Side-chain replacements in a nanobody designed against a GIY-YIG nuclease family protein

The target, a GIY-YIG nuclease family protein from Eubacteriales, is modelled with this sequence: MTERQKQLRDAYKAMKPPMGVYIFECLPTGKAYLGAAQDLRGRMNGTRFKLESGFYPCKSLLADWKQYGSEQFRIEVLETLAYDEKDEARTDYREDLEALRDLIAERYPEHEFLRT

The starting nanobody, numbered sequentially along its chain, has this sequence: QVQLQESGGGLVQAGGSLRLSCAASGRTSGIIAMGWFRQAPGKEREFVAAIEIKGGHTKYVDSVKGRFTISRDNSKNTVYLEMNSLKPEDTAVYYCGALVRREGSSDPNDEKEYWGQGTQVTVSS

Here is the predicted structure of the unmutated complex.
């Protein structure tokens, strides 16, 4: 196996992006829009793209985004979830992610869930 | 099933101009918006510009307003980013994105995003 072939294999195996719970918090209202994603950066970038294009399913978030603008939002990863080390072939963490999101939501009196 | 191919990146001196292109192929009839994001080394990917296919409405990040223009061709399969008055801080990999309505959905907010592989823009001082 060449060094290049090893590098490509290692890059493929490292395709486990950080997963967890993220927030779009509308600072003027204090409303927390909470989501869970198996690819946090991908989901947060995709959410930004949809919001800037006017096509987001959560009507409350879209309305706040249009009214206040992106600069008035706190957009952060709140907590990450570790991949299962004993089952490296496992590809679906939806239930675990939603459980973590539900637990985190207890910290936010006014919140709404974004689609997982 | 949409594939996006960026082109037009390169090295340019500050104050110069470049035009990026993004060609969409595959299930393009479902595309409802296209846009550009960029990622500089060591930074998070940031929104640059978007265009709504049906209405033609555009949106830009504040740092590029007046310098960058997003447009599309008449076929709606290709979008462009015309970048003028380029600055060293515009140096980044530029990614094309498309929002595609999920097959069988009547909900215009039920979309999937697709991304291209990126094209490098380097602005030298």
């Amino acid at each position: 196996m060449t060094e290049r072939q090893k590098q490509l294999r290692d890059a493929y195996k490292a395709m486990k992006p950080p997963m967890g719970v993220y927030i779009f918090e509308c600072l003027p209202t204090g409303k927390a829009y909470l989501g869970a994603a198996q690819d946090l950066r991908g989901r947060m970038n995709g959410t930004r793209f949809k919001l800037e294009s006017g096509f987001y399913p959560c009507k409350s978030l879209l309305a706040d985004w249009k009214q206040y603008g992106s600069e008035q939002f706190r957009i952060e990863v709140l907590e990450t979830l570790a991949y299962d080390e004993k089952d490296e072939a496992r590809t679906d963490y939806r239930e675990d992610l939603e459980a973590l999101r539900d637990l985190i939501a207890e910290r936010y009196p006014e919140h709404e869930f974004l689609r997982t | 099933q949409v594939q996006l191919q960026e082109s037009g990146g390169g090295l340019v001196q500050a104050g110069g101009s470049l035009r990026l292109s993004c060609a969409a192929s595959g299930r393009t009839s479902g595309i409802i918006a296209m846009g550009w994001f960029r990622q500089a080394p060591g930074k998070e990917r940031e929104f640059v510009a978007a265009i709504e296919i049906k209405g033609g409405h555009t949106k830009y990040v504040d740092s590029v307003k007046g310098r960058f223009t997003i447009s599309r061709d008449n076929s709606k399969n290709t979008v462009y980013l015309e970048m003028n008055s380029l600055k060293p801080e515009d140096t980044a990999v530029y990614y094309c994105g498309a929002l595609v309505r999920r097959e069988g959905s009547s909900d215009p907010n039920d979309e999937k995003e697709y991304w291209g592989q990126g094209t490098q823009v380097t602005v030298s001082s």

All structures and binding effects described here are computed estimates that only experiment could confirm.

1. The mutant G35T/L99M comes out far behind the starting design in the prediction, so the starting design remains the reference. In the reference, binder G35 in CDR1 just grazes target F49, while L99 in CDR3 rests against F49 and K50. Threonine adds a branched side chain where there was none, and methionine is longer and more flexible than leucine. Either might disturb the fit around F49, but the mutant cannot be placed reliably on the target, and the two effects cannot be separated.

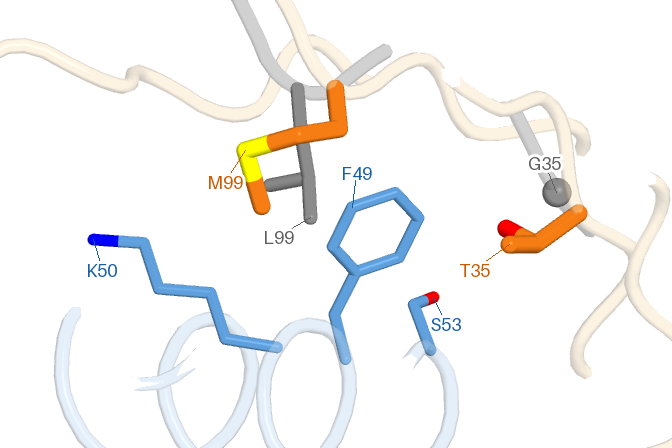
The L99M and G35T replacements near target F49, K50 and S53, with old side chains in gray, new ones in orange and target residues in blue. Here and below, any dashes link polar atoms that lie close in one sampled model; the text goes by what most predictions agree on, which may be fewer bonds.

2. I32L/E52N/N109E is predicted to boost binding and becomes the reference. In CDR1, leucine keeps the contact that isoleucine made with target F55, and in CDR3, glutamate lies against target P57 as asparagine did. The clearest change is in CDR2, where binder E52 leaned on F55 and the new N52 forms a hydrogen bond with the backbone of target S53. A neutral amide can donate such a bond, whereas a charged carboxylate cannot. This may contribute, although the gain belongs to the three replacements together.

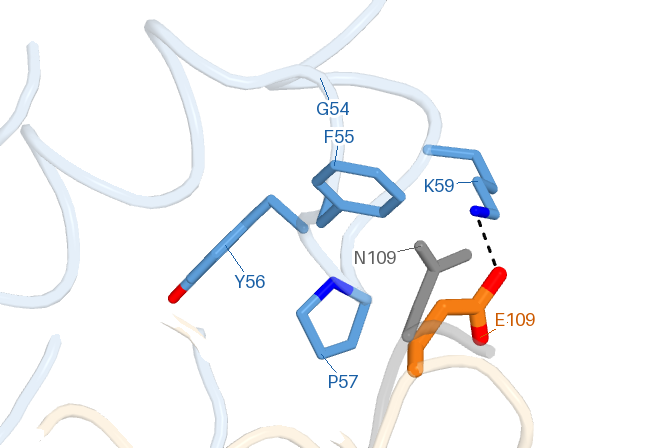
The N109E replacement beside target G54, F55, Y56, P57 and K59.

3. G35S/G97D scores far below the reference and is discarded. Both binder glycines, one in CDR1 and the other at the start of CDR3, lie just within reach of target F49. The mutant yields no dependable model of the complex. A plausible inference is that a hydroxyl and a carboxylate are poor neighbours for this aromatic ring, especially if binding strips away their surrounding water.

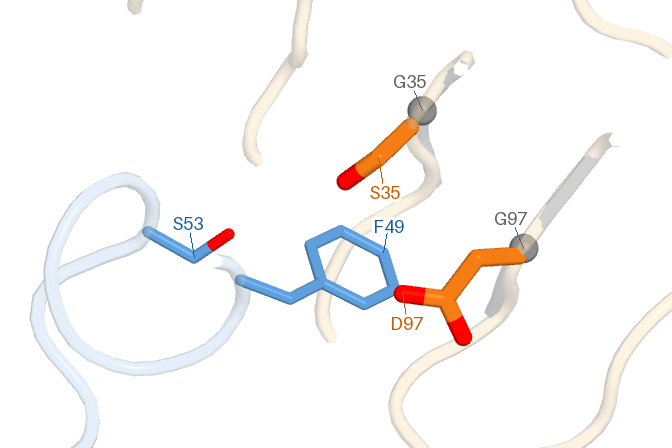
G97D and G35S near target F49 and S53, with the mutant superimposed on the reference complex.

4. With A50G, the prediction is essentially unchanged, and the reference is retained. Binder A50 in CDR2 makes only glancing contact with target F49 and S53, and glycine has no consistent contact at all. The alanine methyl group therefore appears to contribute little.

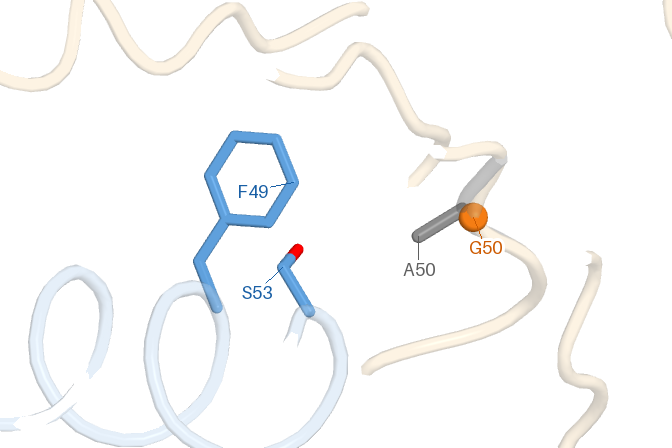
The A50G replacement opposite target F49 and S53.

5. G35R/L99Q is greatly inferior by the score and is not kept. It puts a long, charged side chain at binder position 35, next to target F49, and exchanges the leucine that covers F49 and K50 for a polar amide. No convincing bound arrangement emerges. Crowding by arginine and the loss of nonpolar surface at position 99 are both possible causes.

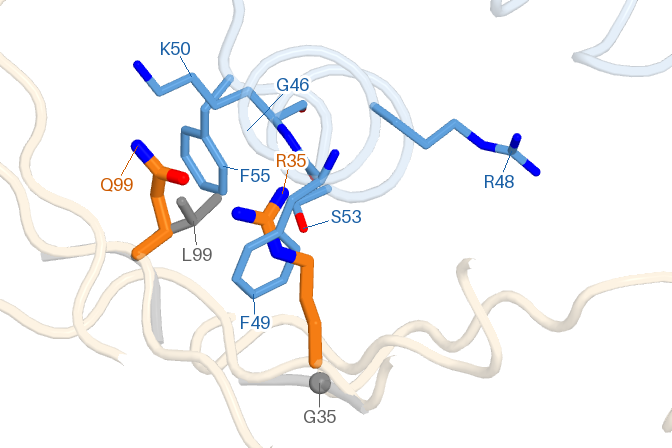
L99Q and G35R among target G46, R48, F49, K50, S53 and F55, with the mutant superimposed on the reference complex.

6. The triple replacement G35A/K59P/L99P is predicted to diminish binding sharply, leaving the reference in place. Binder K59 in CDR2 forms a salt bridge with target E52, which proline cannot do. Proline also restricts the backbone and lacks an amide hydrogen, so it may distort both CDR2 and the part of CDR3 that meets target F49 and K50. The position of the mutant on the target is uncertain, and the small alanine at position 35 cannot be judged apart from the prolines.

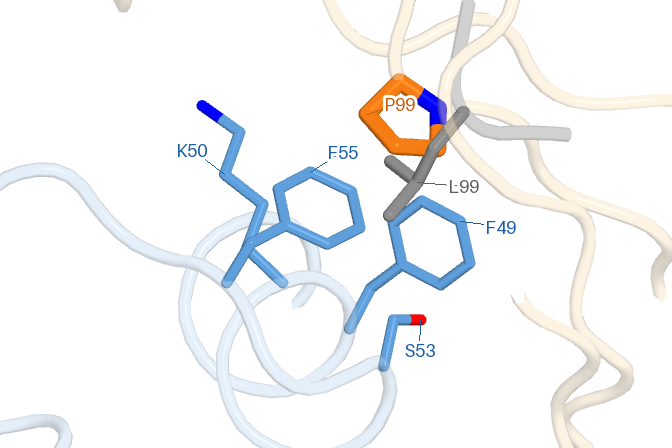
The L99P replacement near target F49, K50, S53 and F55.

7. N52Y falls far behind in the prediction, and asparagine is retained. In the reference, binder N52 reaches the backbone of target S53, where a helix gives way to a loop. Because this is a single replacement, the loss can be assigned to tyrosine. Its ring may be harder to accommodate than the compact amide, but the modelled complex is too uncertain to show how.

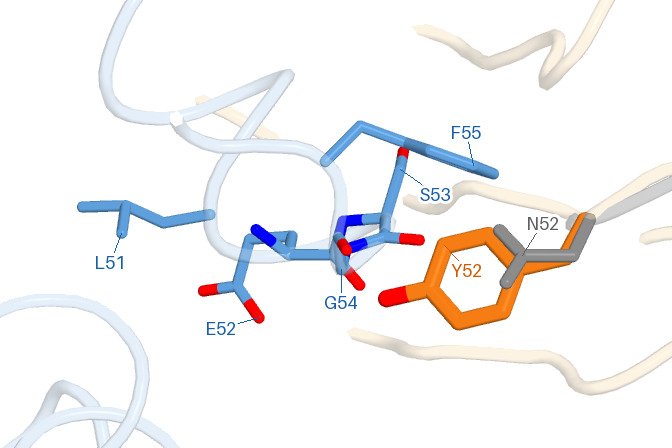
N52Y near target L51, E52, S53, G54 and F55, with the mutant superimposed on the reference complex.

8. G97V/L99T/E109R, which lies wholly in CDR3, scores about level with the reference and is not adopted. Valine at position 97 makes fuller contact with target F49 than glycine did, while threonine at 99 keeps F49 but no longer reaches K50. Arginine at 109 still meets target P57, but brings a positive charge close to target R115. Elsewhere, binder A33 gains contact with F49 and F55, and binder F47 with F49, while binder W115 loses F49. Gains and losses may cancel here, and position 97 can evidently hold a small nonpolar side chain in this combination.

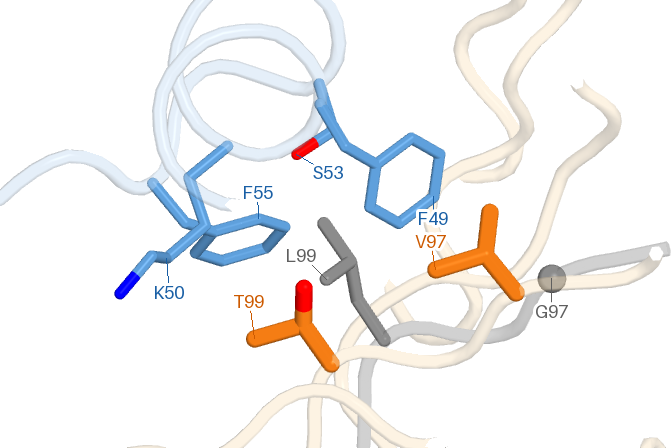
L99T and G97V beside target F49, K50, S53 and F55.

9. The single replacement A98F comes out ahead in the prediction and is carried forward as the new reference. This CDR3 position is only marginally in contact with target F49, whether it holds alanine or phenylalanine, so the contacts do not explain the gain. The larger side chain might support the conformation of the binder's own loop, but that is conjecture.

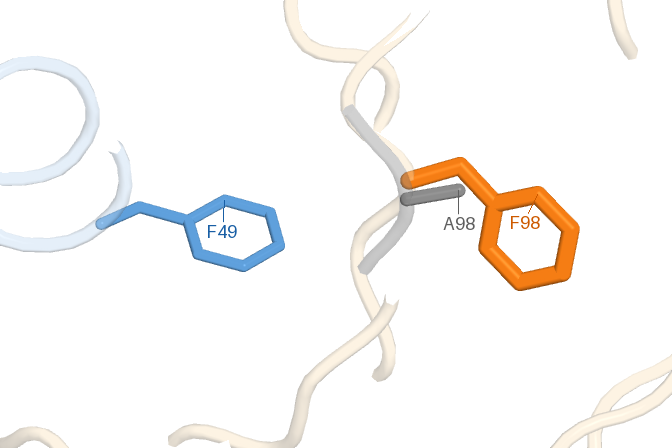
The A98F replacement and target F49.

10. A50L/G97Y/F98D scores well below the reference, by a large margin, and is set aside. All three binder positions border target F49, and A50 also approaches S53. The mutant adds bulk at positions 50 and 97 and replaces the newly acquired phenylalanine with a charge. It has no reliably modelled interface, so overcrowding and an unfavourable setting for aspartate remain inferences.

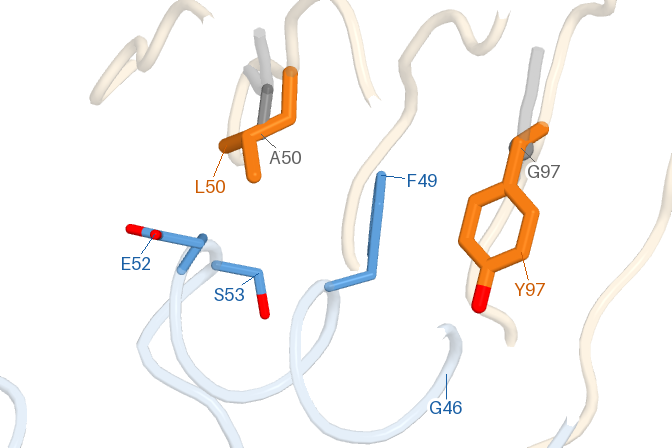
A50L and G97Y near target G46, F49, E52 and S53.

11. The CDR3 pair E111V/E113D is superior by the score and becomes the reference. Valine at binder position 111 preserves both the backbone hydrogen bond and the nonpolar contact with target K50, and also reaches F55. The shorter aspartate at 113 keeps the salt bridge with K50 and the contact with G46, and now lies against K50 as well. Nearby, binder E109 gains contact with F55 as N52 loses it, and binder K59 settles against target E52. The pair seems to fit more closely around K50 and F55, enough to outweigh the approach of binder R102 to the similarly charged K50.

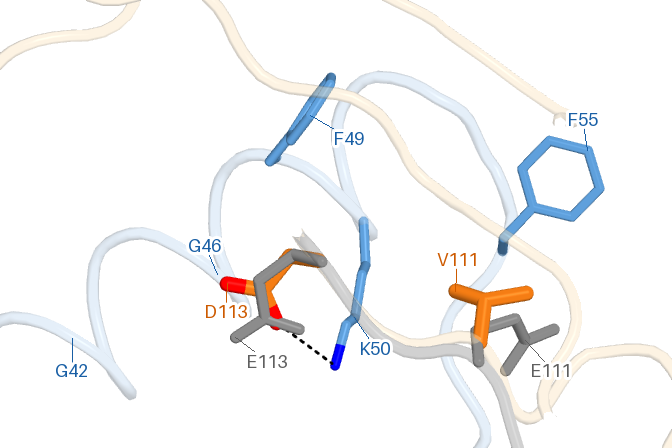
E113D and E111V beside target G42, G46, F49, K50 and F55.

12. For A50F/V111D, the prediction is a large drop in binding, and the reference stands. Phenylalanine at binder position 50 presses against target E52 and S53. Aspartate at 111 retains the backbone hydrogen bond to K50 but gives up valine's nonpolar contacts with K50 and F55. The wider interface shifts: binder A33 meets F49, L99 meets F55, and R45 gains a backbone hydrogen bond to target R48. Meanwhile binder E44, F47 and K59 lose close contact with target R41, R48 and E52, respectively. The added ring may displace the binder, the aspartate may suit F55 poorly, or both.

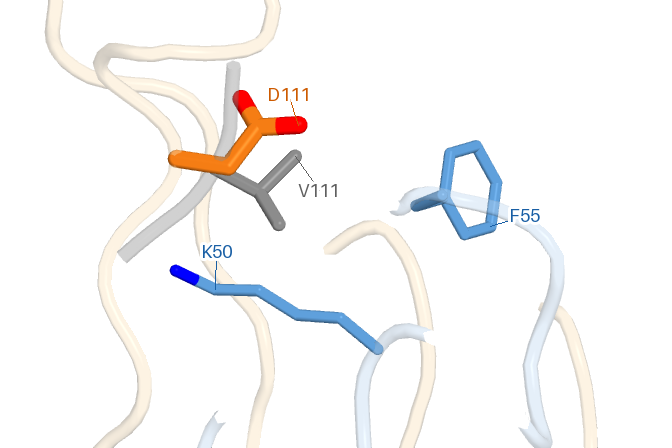
The V111D replacement next to target K50 and F55.

13. L32I/L99I comes out behind in the prediction, so both leucines stay. The isoleucines meet the same target residues, F55 from binder position 32 and F49 and K50 from position 99. However, binder V111 loses its backbone hydrogen bond to K50 and its contact with F55, and the separation of binder R102 from K50 does not compensate. Isoleucine branches closer to the backbone than leucine, and this difference in shape, at either position, may shift CDR3.

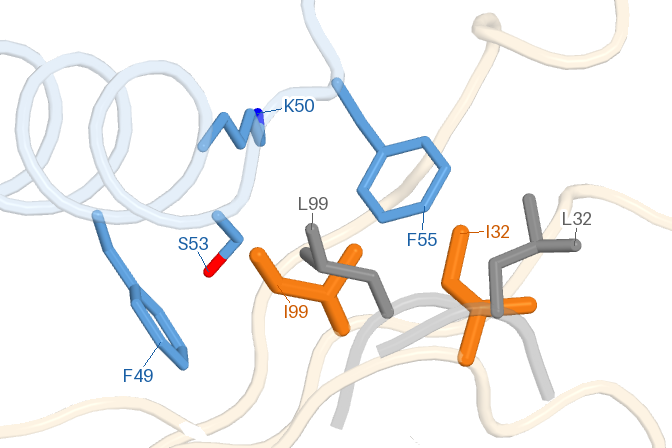
L99I and L32I beside target F49, K50, S53 and F55.

14. N52Y, now made in a reference that also carries A98F/E111V/E113D, again scores below it and is not kept, although the deficit is smaller than before. This time the complex can be modelled, and tyrosine keeps a hydrogen bond to the backbone of target S53 while lying against S53 and F55. Farther away, binder E44, F47 and K59 lose close contact with target R41, R48 and E52. The ring appears to gain local contacts at the expense of how the rest of the nanobody sits.

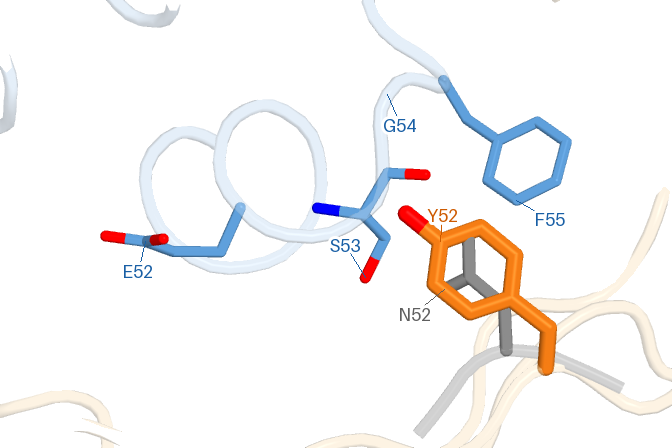
The N52Y replacement beside target E52, S53, G54 and F55.

15. D110S makes no appreciable difference to the score and is not carried forward. Binder D110 in CDR3 forms a salt bridge with target R115, whereas serine finds no lasting partner. Binder E109 also loses contact with F55, V111 loses its nonpolar contact with K50, and R102 moves away from K50. The salt bridge seems dispensable, perhaps because it is exposed to water or because reduced repulsion at K50 offsets its loss.

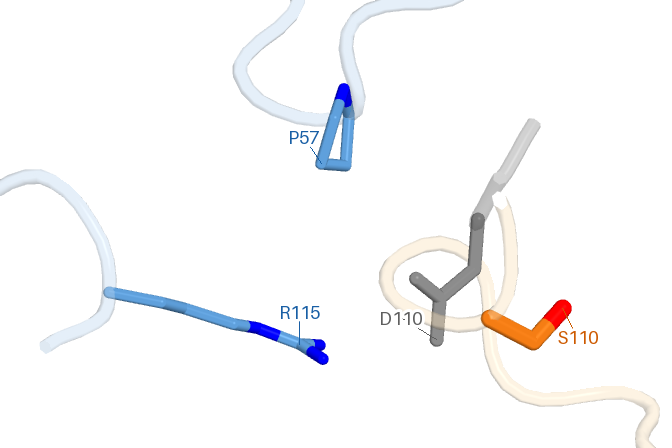
The D110S replacement near target P57 and R115.

The best design overall is mutant 11, which carries I32L/E52N/A98F/N109E/E111V/E113D. It scores far above the starting nanobody, and its interface is predicted with confidence. Its sequence is: QVQLQESGGGLVQAGGSLRLSCAASGRTSGILAMGWFRQAPGKEREFVAAINIKGGHTKYVDSVKGRFTISRDNSKNTVYLEMNSLKPEDTAVYYCGFLVRREGSSDPEDVKDYWGQGTQVTVSS

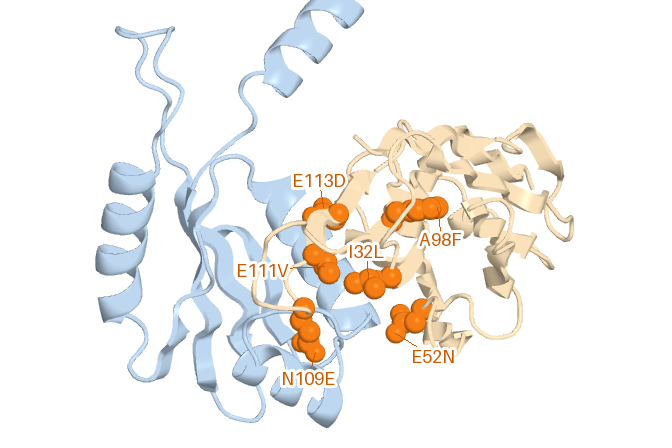
The final complex, with the target in pale blue, the binder in pale orange and the side chains that differ from the start as orange spheres.

For this target, the predictions favor nonpolar cover over F49 and F55. In the final model, binder F37, L99 and W115 meet F49, while L32, E109 and V111 meet F55. Target K50 is held by a combination of nonpolar contact from L99 and V111, a backbone hydrogen bond from V111, and a salt bridge from D113. The compact amide of binder N52 suits the backbone of target S53, and phenylalanine is preferred to alanine at position 98 for reasons the contacts leave open.

Around this centre, binder F47 lies against target R48 and E52, and complementary charges pair binder E44 with target R41, binder K59 with target E52, binder E109 with target K59, and binder D107 and D110 with target R115. Of these, D110 can become serine without a clear predicted cost.

The predictions disfavor tyrosine at binder position 52. They also argue for keeping glycine at 35, a small residue at 50 and leucines at 32 and 99, and for avoiding prolines at 59 and 99 and aspartate at 97, 98 or 111, although these lessons come from combined replacements. Overall, they favor side chains that fit around F49, K50 and F55 without dislodging the contacts elsewhere.